# Shaping a minibinder to the surface of a VapC family toxin

The site considered here, on a type II toxin-antitoxin system VapC family toxin from Sphingosinicella, mixes exposed hydrophobic side chains with charged groups and loop backbone. A binder must cover the nonpolar surface while leaving the polar groups with partners or with water. All structures were computed, and each outcome describes a change in binding that was predicted rather than measured.

Target sequence: MILLDTHVLLWFTLGNQKLGTQARQTIEDAMAQAAIAISVITFWEVSLLVSRRRLDLGATIGDWVSRFRTLEGVVVTDIQTEIAVAAGELPGSIHGDPADRMIIATARTWPCPLLTADRTILDYGAAGHVSAIDARV

Starting design: NDYYEEMLRLRERMRRGEPLDVGESFGLAIFLQVELIEMERELERMREEGDSEEDVEELEEELEENEREFKRASRYFKRRLREHREERRRNQ

Computed backbone of the complex, before any changes:
């Protein structure tokens, strides 16, 4: 199981070259085994981008979100009470961005690797607090 | 940052028979399915509001074409996943 952050999901679905070749292969391998996870926090982040006119889906956010549950290869993860509490109690030094804390806590609780290009999260992983994979490699 | 425009470009690539990777196929299938849902809602609204039969029929034809495109994209995605699984199996 591999958890994708929001940018990684968008880059993968668009064929964006910011997503590294190894990361793309890793996602494809996991998707072929139904082992890709997407957090509902990603849907919240996309909703914010759409509401702030930073992203145009060409559709309502509700319709777009609902279709992820219908295609093979992906699991949509909810934020359970345990994950929400863990996000507030993360060890080590990590800033207070709620979305980052939620996605890190999700990866820690399952547990599973988190595929991300966020330097702060990658550094947190290097300190041993989460399994993080660099999406740019 | 134009997700919608990029999806339109992916759709044109598929229409021309150009190869899409697994991620692009997945993204396009979602995009087309969402368009179907929105077209079905519009069709229902037109019928409830008593729009002309000519306008209703025109949208029905567009919906059928979009359904064919969605099925093509979905089959392409599923085929790419199968090919990927088979390649992994051979390497084991």
């Amino acid at each position: 199981m591999i958890l994708l952050d929001t940018h990684v999901l968008l880059w993968f679905t668009l064929g964006n070259q910011k997503l590294g070749t190894q990361a793309r292969q890793t996602i494809e391998d996991a998707m072929a085994q139904a082992a890709i996870a997407i957090s509902v926090i990603t849907f919240w982040e996309v909703s914010l981008l759409v509401s702030r006119r930073r992203l145009d889906l060409g559709a309502t956010i509700g319709d777009w979100v609902s279709r992820f549950r219908t295609l093979e290869g992906v699991v949509v993860t909810d934020i359970q009470t345990e994950i929400a509490v863990a996000a507030g109690e993360l060890p080590g030094s990590i800033h207070g961005d709620p979305a980052d804390r939620m996605i890190i806590a999700t990866a820690r609780t399952w547990p599973c690797p988190l595929l991300t290009a966020d330097r702060t999260i990658l550094d947190y992983g290097a300190a041993g607090h989460v399994s993080a994979i660099d999406a740019r490699v | 940052n134009d997700y919608y425009e990029e999806m339109l470009r992916l759709r044109e690539r598929m229409r021309r028979g150009e190869p899409l990777d697994v991620g692009e196929s997945f993204g396009l299938a979602i995009f087309l399915q969402v368009e179907l849902i929105e077209m079905e809602r519009e069709l229902e609204r037109m019928r409830e509001e008593g729009d002309s039969e000519e306008d209703v029929e025109e949208l029905e034809e567009e919906l059928e074409e979009n359904e064919r495109e969605f099925k093509r994209a979905s089959r392409y995605f599923k085929r790419r996943l199968r090919e990927h699984r088979e390649e992994r199996r051979r390497n084991q």

The starting minibinder had 92 residues and three helices. Its first helix met the target around L14 and the loop from L55 to G58, its second crossed target residues from T13 to V74, and its third lay near target E28 to A32. Each mutant was compared with the template, the best design up to that point.

## F to W at position 26

In the binder's second helix, F26 rested against target T13, M31, F68, L71 and V74. The swap to tryptophan was predicted to improve binding greatly, and the mutant became the template. W26 no longer touched F68 but kept the other partners and reached target L9 and F12, while binder Y3 gained target L10. The larger ring probably filled this hydrophobic hollow more completely, outweighing the loss of the third helix's contacts with target E72.

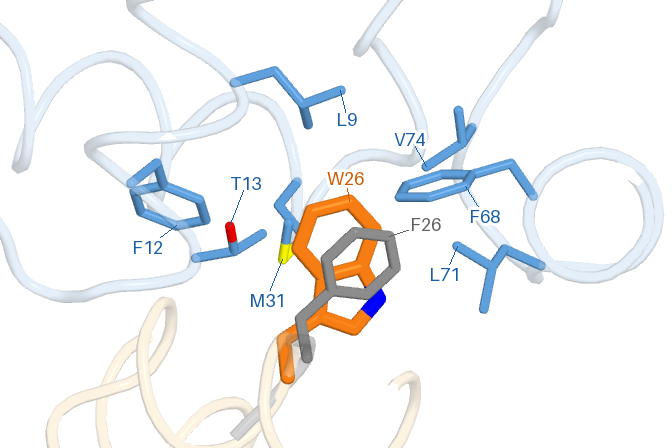
F to W at position 26, with the old side chain in gray, the new one in orange and target residues, including L9, F12 and M31, in blue. Here and below, any dashes link polar atoms that lie close in one sampled model; the description keeps to bonds found in a majority of the models.

## D to G at position 21, I to V at position 30 and V to E at position 34

Binder D21, in a loop, formed a salt bridge with target R24. In the second helix, I30 touched target R67, F68 and L71, and V34 touched D63, W64 and R67. The calculation strongly disfavored the combined swaps, and the template was kept. The mutant could not be placed reliably on the target. A carboxylate near target D63 and W64 was one plausible cause, but the swaps could not be judged separately.

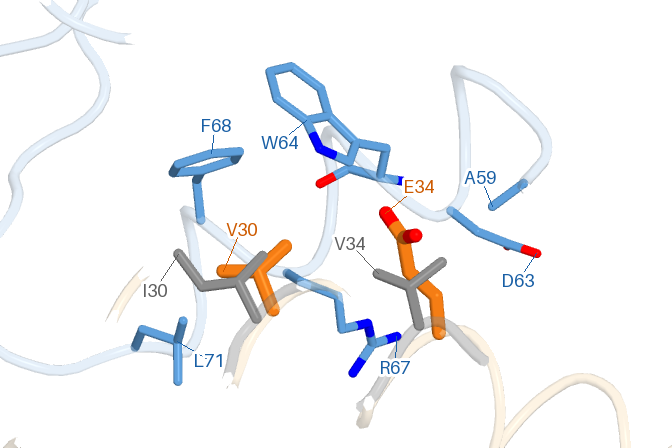
V to E at position 34 and I to V at position 30, near target D63, W64, R67 and F68.

## E to N at position 24

Binder E24, early in the second helix, lay against target G15. With asparagine there, the mutant was predicted to bind far worse and was set aside. N24 formed a hydrogen bond to the backbone of G15, which apparently did not make up for the lost length or charge.

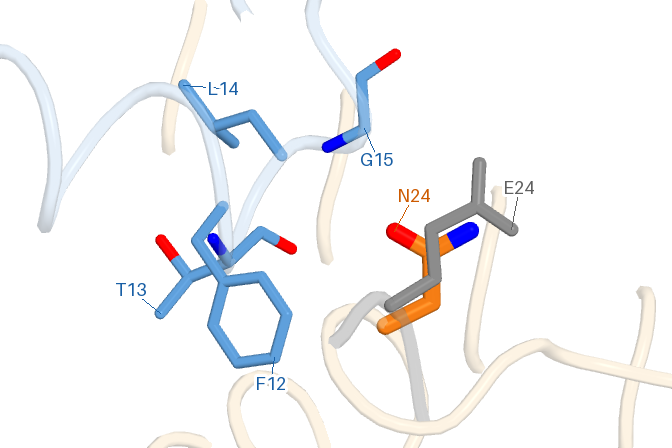
E to N at position 24, beside target L14 and G15.

## F to H at position 31

F31, in the binder's second helix, only grazed target L57. Histidine left predicted binding essentially unchanged and was not adopted. H31 grazed the same leucine, and binder M7 lost contact with target T13. A position so marginal to the interface seemed able to accept a more polar ring.

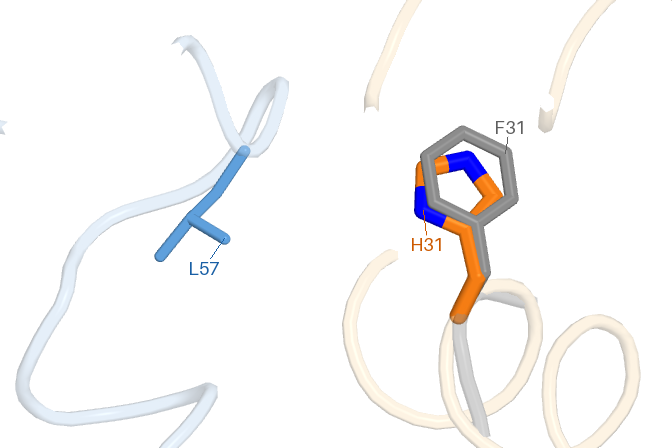
F to H at position 31, with target L57.

## Y to R at position 3, E to D at position 24 and R to I at position 41

Binder Y3, in the first helix, sat among target L10, L14, L55, L57 and W64 and was hydrogen-bonded to W64. E24 touched target G15, and R41, in the second helix, paired with target D63. Together the swaps were predicted to destabilize the complex severely, so the template stood. No dependable binding arrangement emerged. Placing a charge among leucines, shortening E24 or removing a salt bridge could each have contributed.

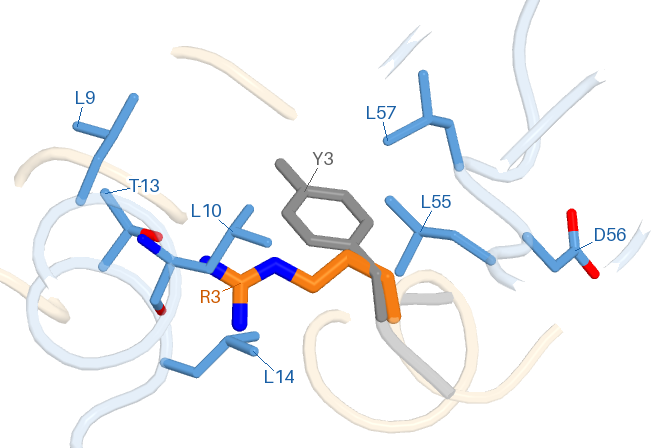
Y to R at position 3, with the mutant laid onto the earlier design's pose near target L10, L14, L55 and L57.

## Y to Q at position 4

Y4, in the binder's first helix, covered target D56, L57 and G58, and its backbone was hydrogen-bonded to that of D56. Glutamine was predicted to weaken binding sharply and was rejected. Q4 touched the same residues, but the backbone hydrogen bond disappeared, as did the contact of binder Y3 with target L10. Since glutamine has the same backbone groups, the ring had probably helped hold this segment against the loop.

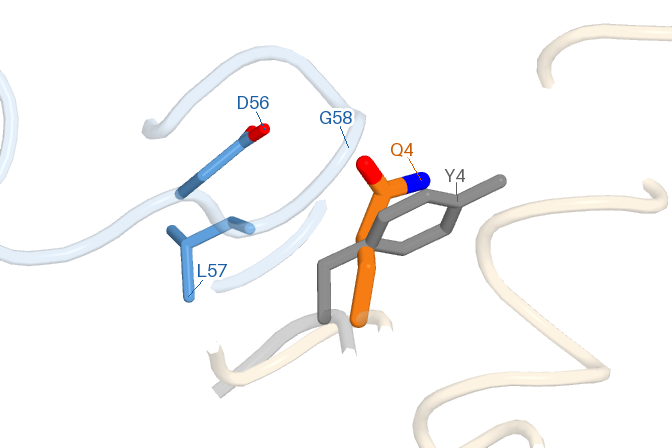
Y to Q at position 4, against target D56, L57 and G58.

## E to D at position 24

Here binder E24, the neighbor of target G15, was shortened by a methylene with no other swap. A large impairment of binding was predicted, and glutamate stayed. The mutant had no reliable placement on the target. Because aspartate kept the charge and, like asparagine, was shorter, reach seemed to matter, although the modest contact with G15 did not explain so large an effect. This swap could by itself have accounted for the earlier result with positions 3 and 41, leaving their roles unresolved.

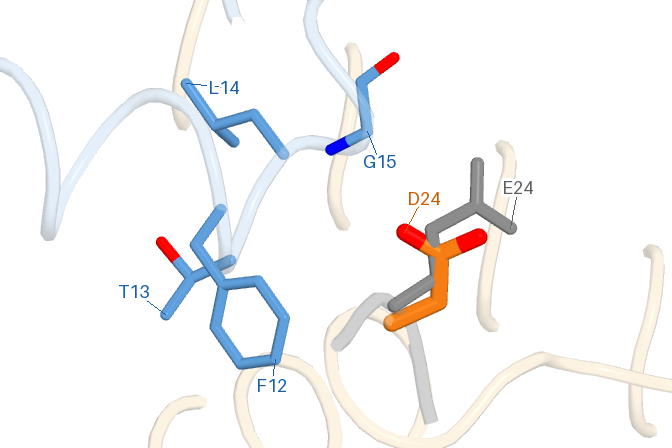
E to D at position 24, near target T13, L14 and G15.

## I to E at position 30

Binder I30 lay against target R67, F68 and L71. The calculation disfavored glutamate, and the template was unchanged. E30 made a salt bridge with R67 and still touched L71, but lost F68. The ion pair probably did not repay the lost nonpolar packing and the cost of drawing a carboxylate out of water.

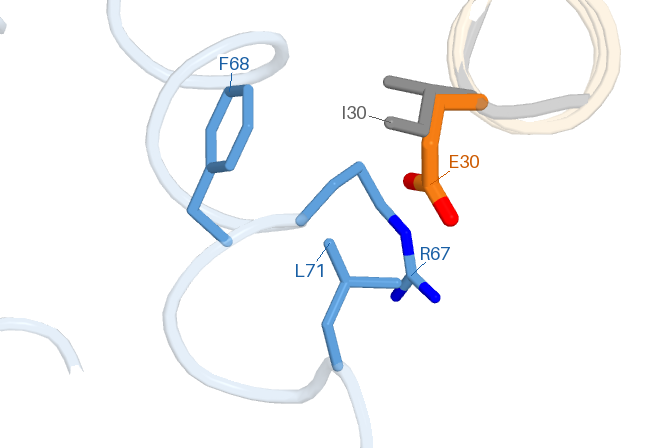
I to E at position 30, with target R67, F68 and L71.

## R to T at position 88

Near the end of the binder's third helix, R88 touched target Q33 and was hydrogen-bonded to the backbone of target D29. The threonine mutant was predicted to bind about as well and was not carried forward. T88 merely brushed D29, suggesting that the arginine's peripheral contacts offered little advantage over contact with water.

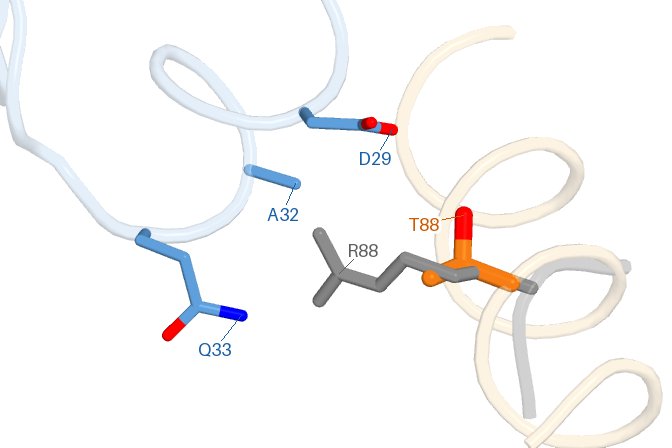
R to T at position 88, near target D29, A32 and Q33.

## D to N at position 2

Binder D2, just before the first helix, held its negative charge close to that of target D56. Asparagine was predicted to strengthen binding, and this mutant became the template. N2 made no persistent contact with the target at this stage, so the gain most likely came from relieving repulsion with a neutral side chain of similar size.

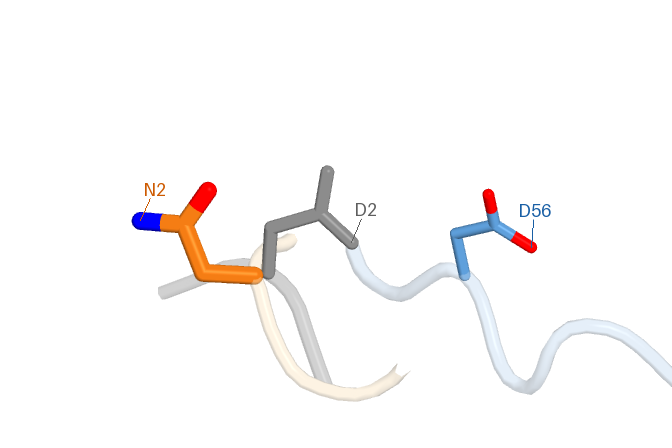
D to N at position 2, with target D56.

## L to E at position 8, L to I at position 10 and D to Q at position 21

In the binder's first helix, L8 had no lasting target contact and L10 only skimmed target T13 and L14. Binder D21 by now barely reached target R24. The calculation favored the combination, and all three swaps entered the template. I10 settled against target L14, Q21 lightly touched G15 and R24, and E8 made no lasting contact. Closer packing on L14 was a reasonable explanation, but no swap was tested alone.

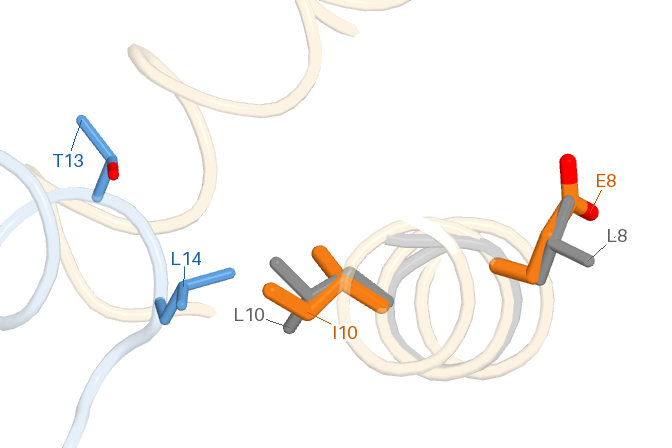
L to I at position 10 and L to E at position 8, with target T13 and L14.

## E to Y at position 38, E to K at position 42 and R to K at position 85

Binder E38, in the second helix, touched target A59 and the like-charged D63, and was hydrogen-bonded to both the backbone and side chain of T60. E42 had no regular partner on the target, while R85, in the third helix, bonded to the backbone of target A32. This mutant was predicted to bind much worse and was discarded. Neither Y38 nor K42 held a target contact, K85 only brushed A32, and binder V34 lost target W64. The missing bonds to T60 were a likely cause, though not one this mutant isolated.

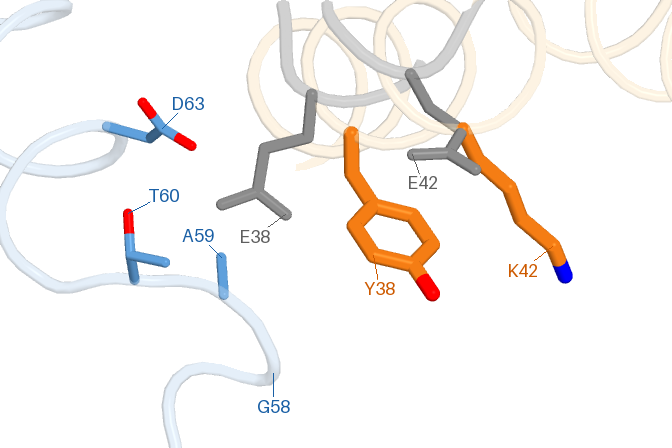
E to Y at position 38 and E to K at position 42, near target A59, T60 and D63.

## V to I at position 56, E to R at position 65 and E to R at position 86

Binder V56, E65 and E86, all in the third helix, had no sustained contact with the target. The swaps made no appreciable difference to predicted binding, and the template was retained. The new side chains also stayed clear of the target, which probably explained why even reversed charges mattered so little.

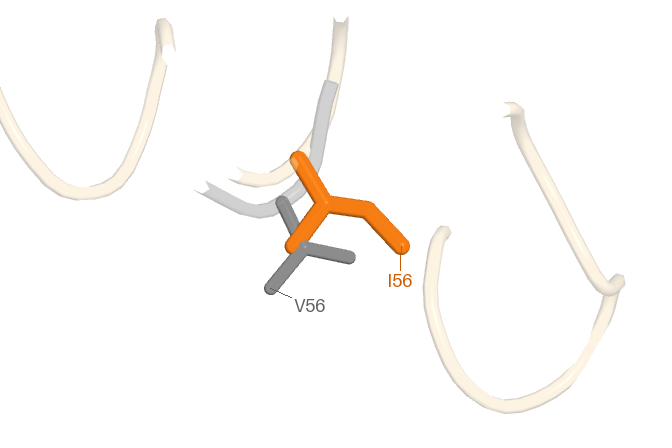
V to I at position 56, with no target residue close enough to be drawn.

## E to I at position 24, H to G at position 84 and R to L at position 85

Binder E24 touched target G15. In the third helix, H84 lay on target E28 and D29 and was hydrogen-bonded to D29, while R85 bonded to the backbone of A32. The swaps were predicted to impair binding heavily and were dropped. I24 touched target L14 and G15 and L85 touched A32, but G84 made no lasting contact. Binder Y3 also lost target L10, and E38 lost a bond to target T60. The new nonpolar contacts apparently did not offset these losses, and glycine may have loosened the helix, but the cost could not be assigned to one swap.

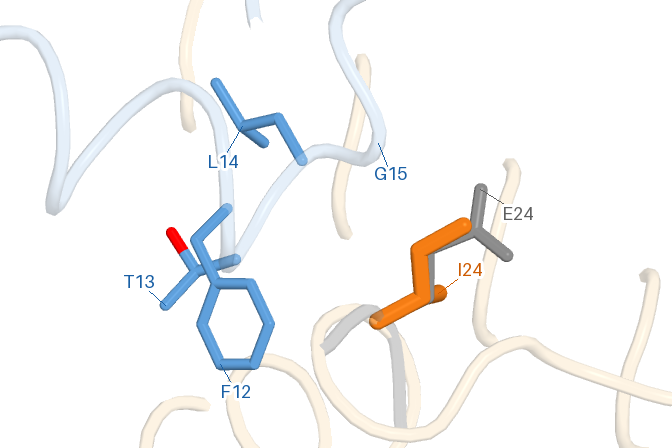
E to I at position 24, beside target L14 and G15.

## E to Y at position 38

This mutant changed only binder E38, which lay by target A59 and D63 and was hydrogen-bonded to T60. The calculation disfavored tyrosine by a wide margin, and glutamate remained. Y38 again held no target contact, although binder I37 gained target R67. The swap was thus sufficient for a large predicted loss without those at positions 42 and 85. The bonds to T60 seemed worth more than any relief from repulsion by D63.

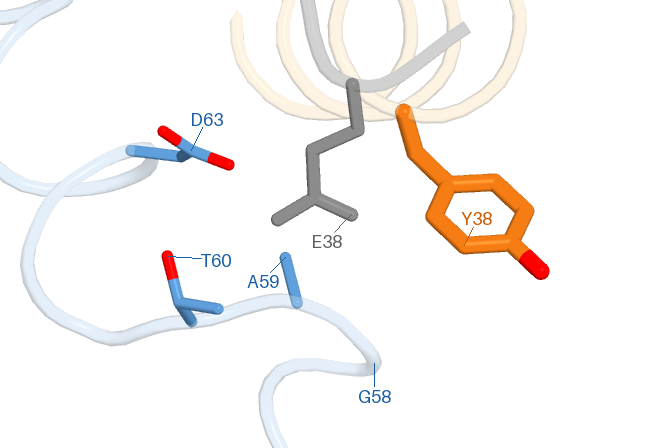
E to Y at position 38, near target G58, A59, T60 and D63.

## V to A at position 34

Binder V34 nestled against target D63, W64 and R67. Alanine was predicted to destabilize the complex and was not kept. A34 reached only D63. Elsewhere binder W26 gained target F68, I37 gained D63 and R67, and E38 lost its packing on D63. These adjustments apparently could not replace the valine's nonpolar bulk against W64 and R67.

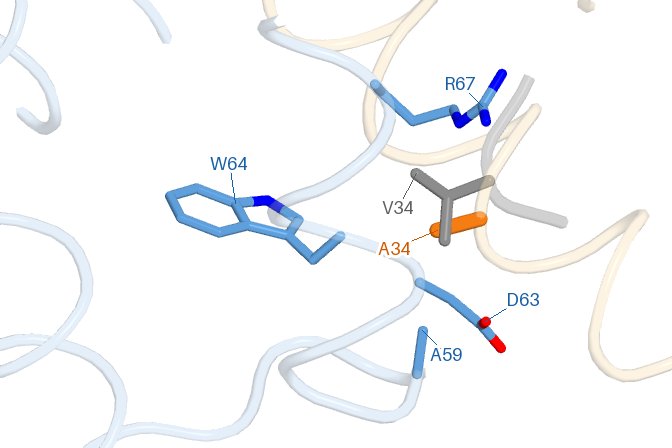
V to A at position 34, with target D63, W64 and R67.

## R to H at position 85

Binder R85 donated a hydrogen bond to the backbone of target A32. With histidine, predicted binding was much the same, and the template stayed. H85 scarcely touched A32, so the bond appeared dispensable. This made position 85 a less likely source of the losses in the combined mutants that had changed it.

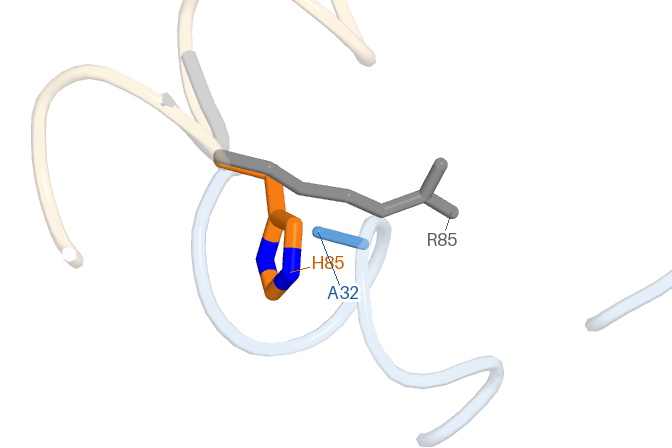
R to H at position 85, with target A32.

## The final design and what the target favors

The best design carried D to N at position 2, L to E at position 8, L to I at position 10, D to Q at position 21 and F to W at position 26. It was predicted to bind far better than the starting design, with a confidently modelled interface in which binder N2 now formed a hydrogen bond to the backbone of target D56.

Final design: NNYYEEMERIRERMRRGEPLQVGESWGLAIFLQVELIEMERELERMREEGDSEEDVEELEEELEENEREFKRASRYFKRRLREHREERRRNQ

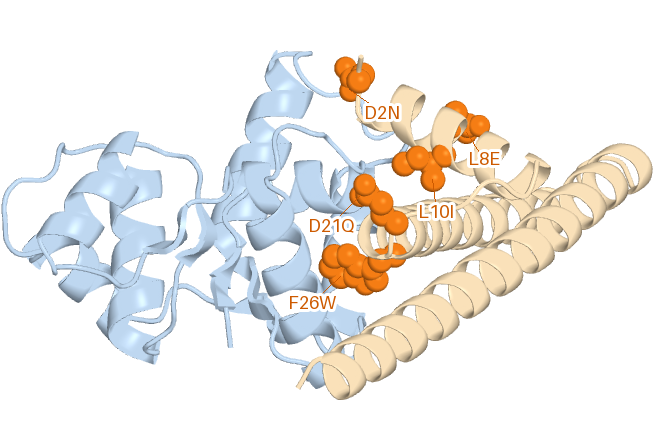
The final complex, with the target in pale blue, the binder in pale orange and side chains that differ from the start as orange spheres.

The predictions favored a hydrophobic center, with tryptophan at binder position 26 reaching target L9 and F12, isoleucine at 30 against F68 and L71, and valine at 34 against W64. Along the target's D56 loop, they favored tyrosine at binder position 4 and a neutral amide at 2. Glutamate was preferred at 24, beside target G15, and at 38, where it bonded to target T60. Binder Y3, R41 and H84 contacted the target in the final model but were never changed alone, and the swaps at 8, 10 and 21 were supported only as a group.

Binder positions 31, 85 and 88 tolerated the single swaps tried. The calculations argued against a negative charge beside target D56, shortening E24, shrinking V34, replacing Y4 with glutamine or E38 with tyrosine, and trading the nonpolar packing of I30 for a salt bridge.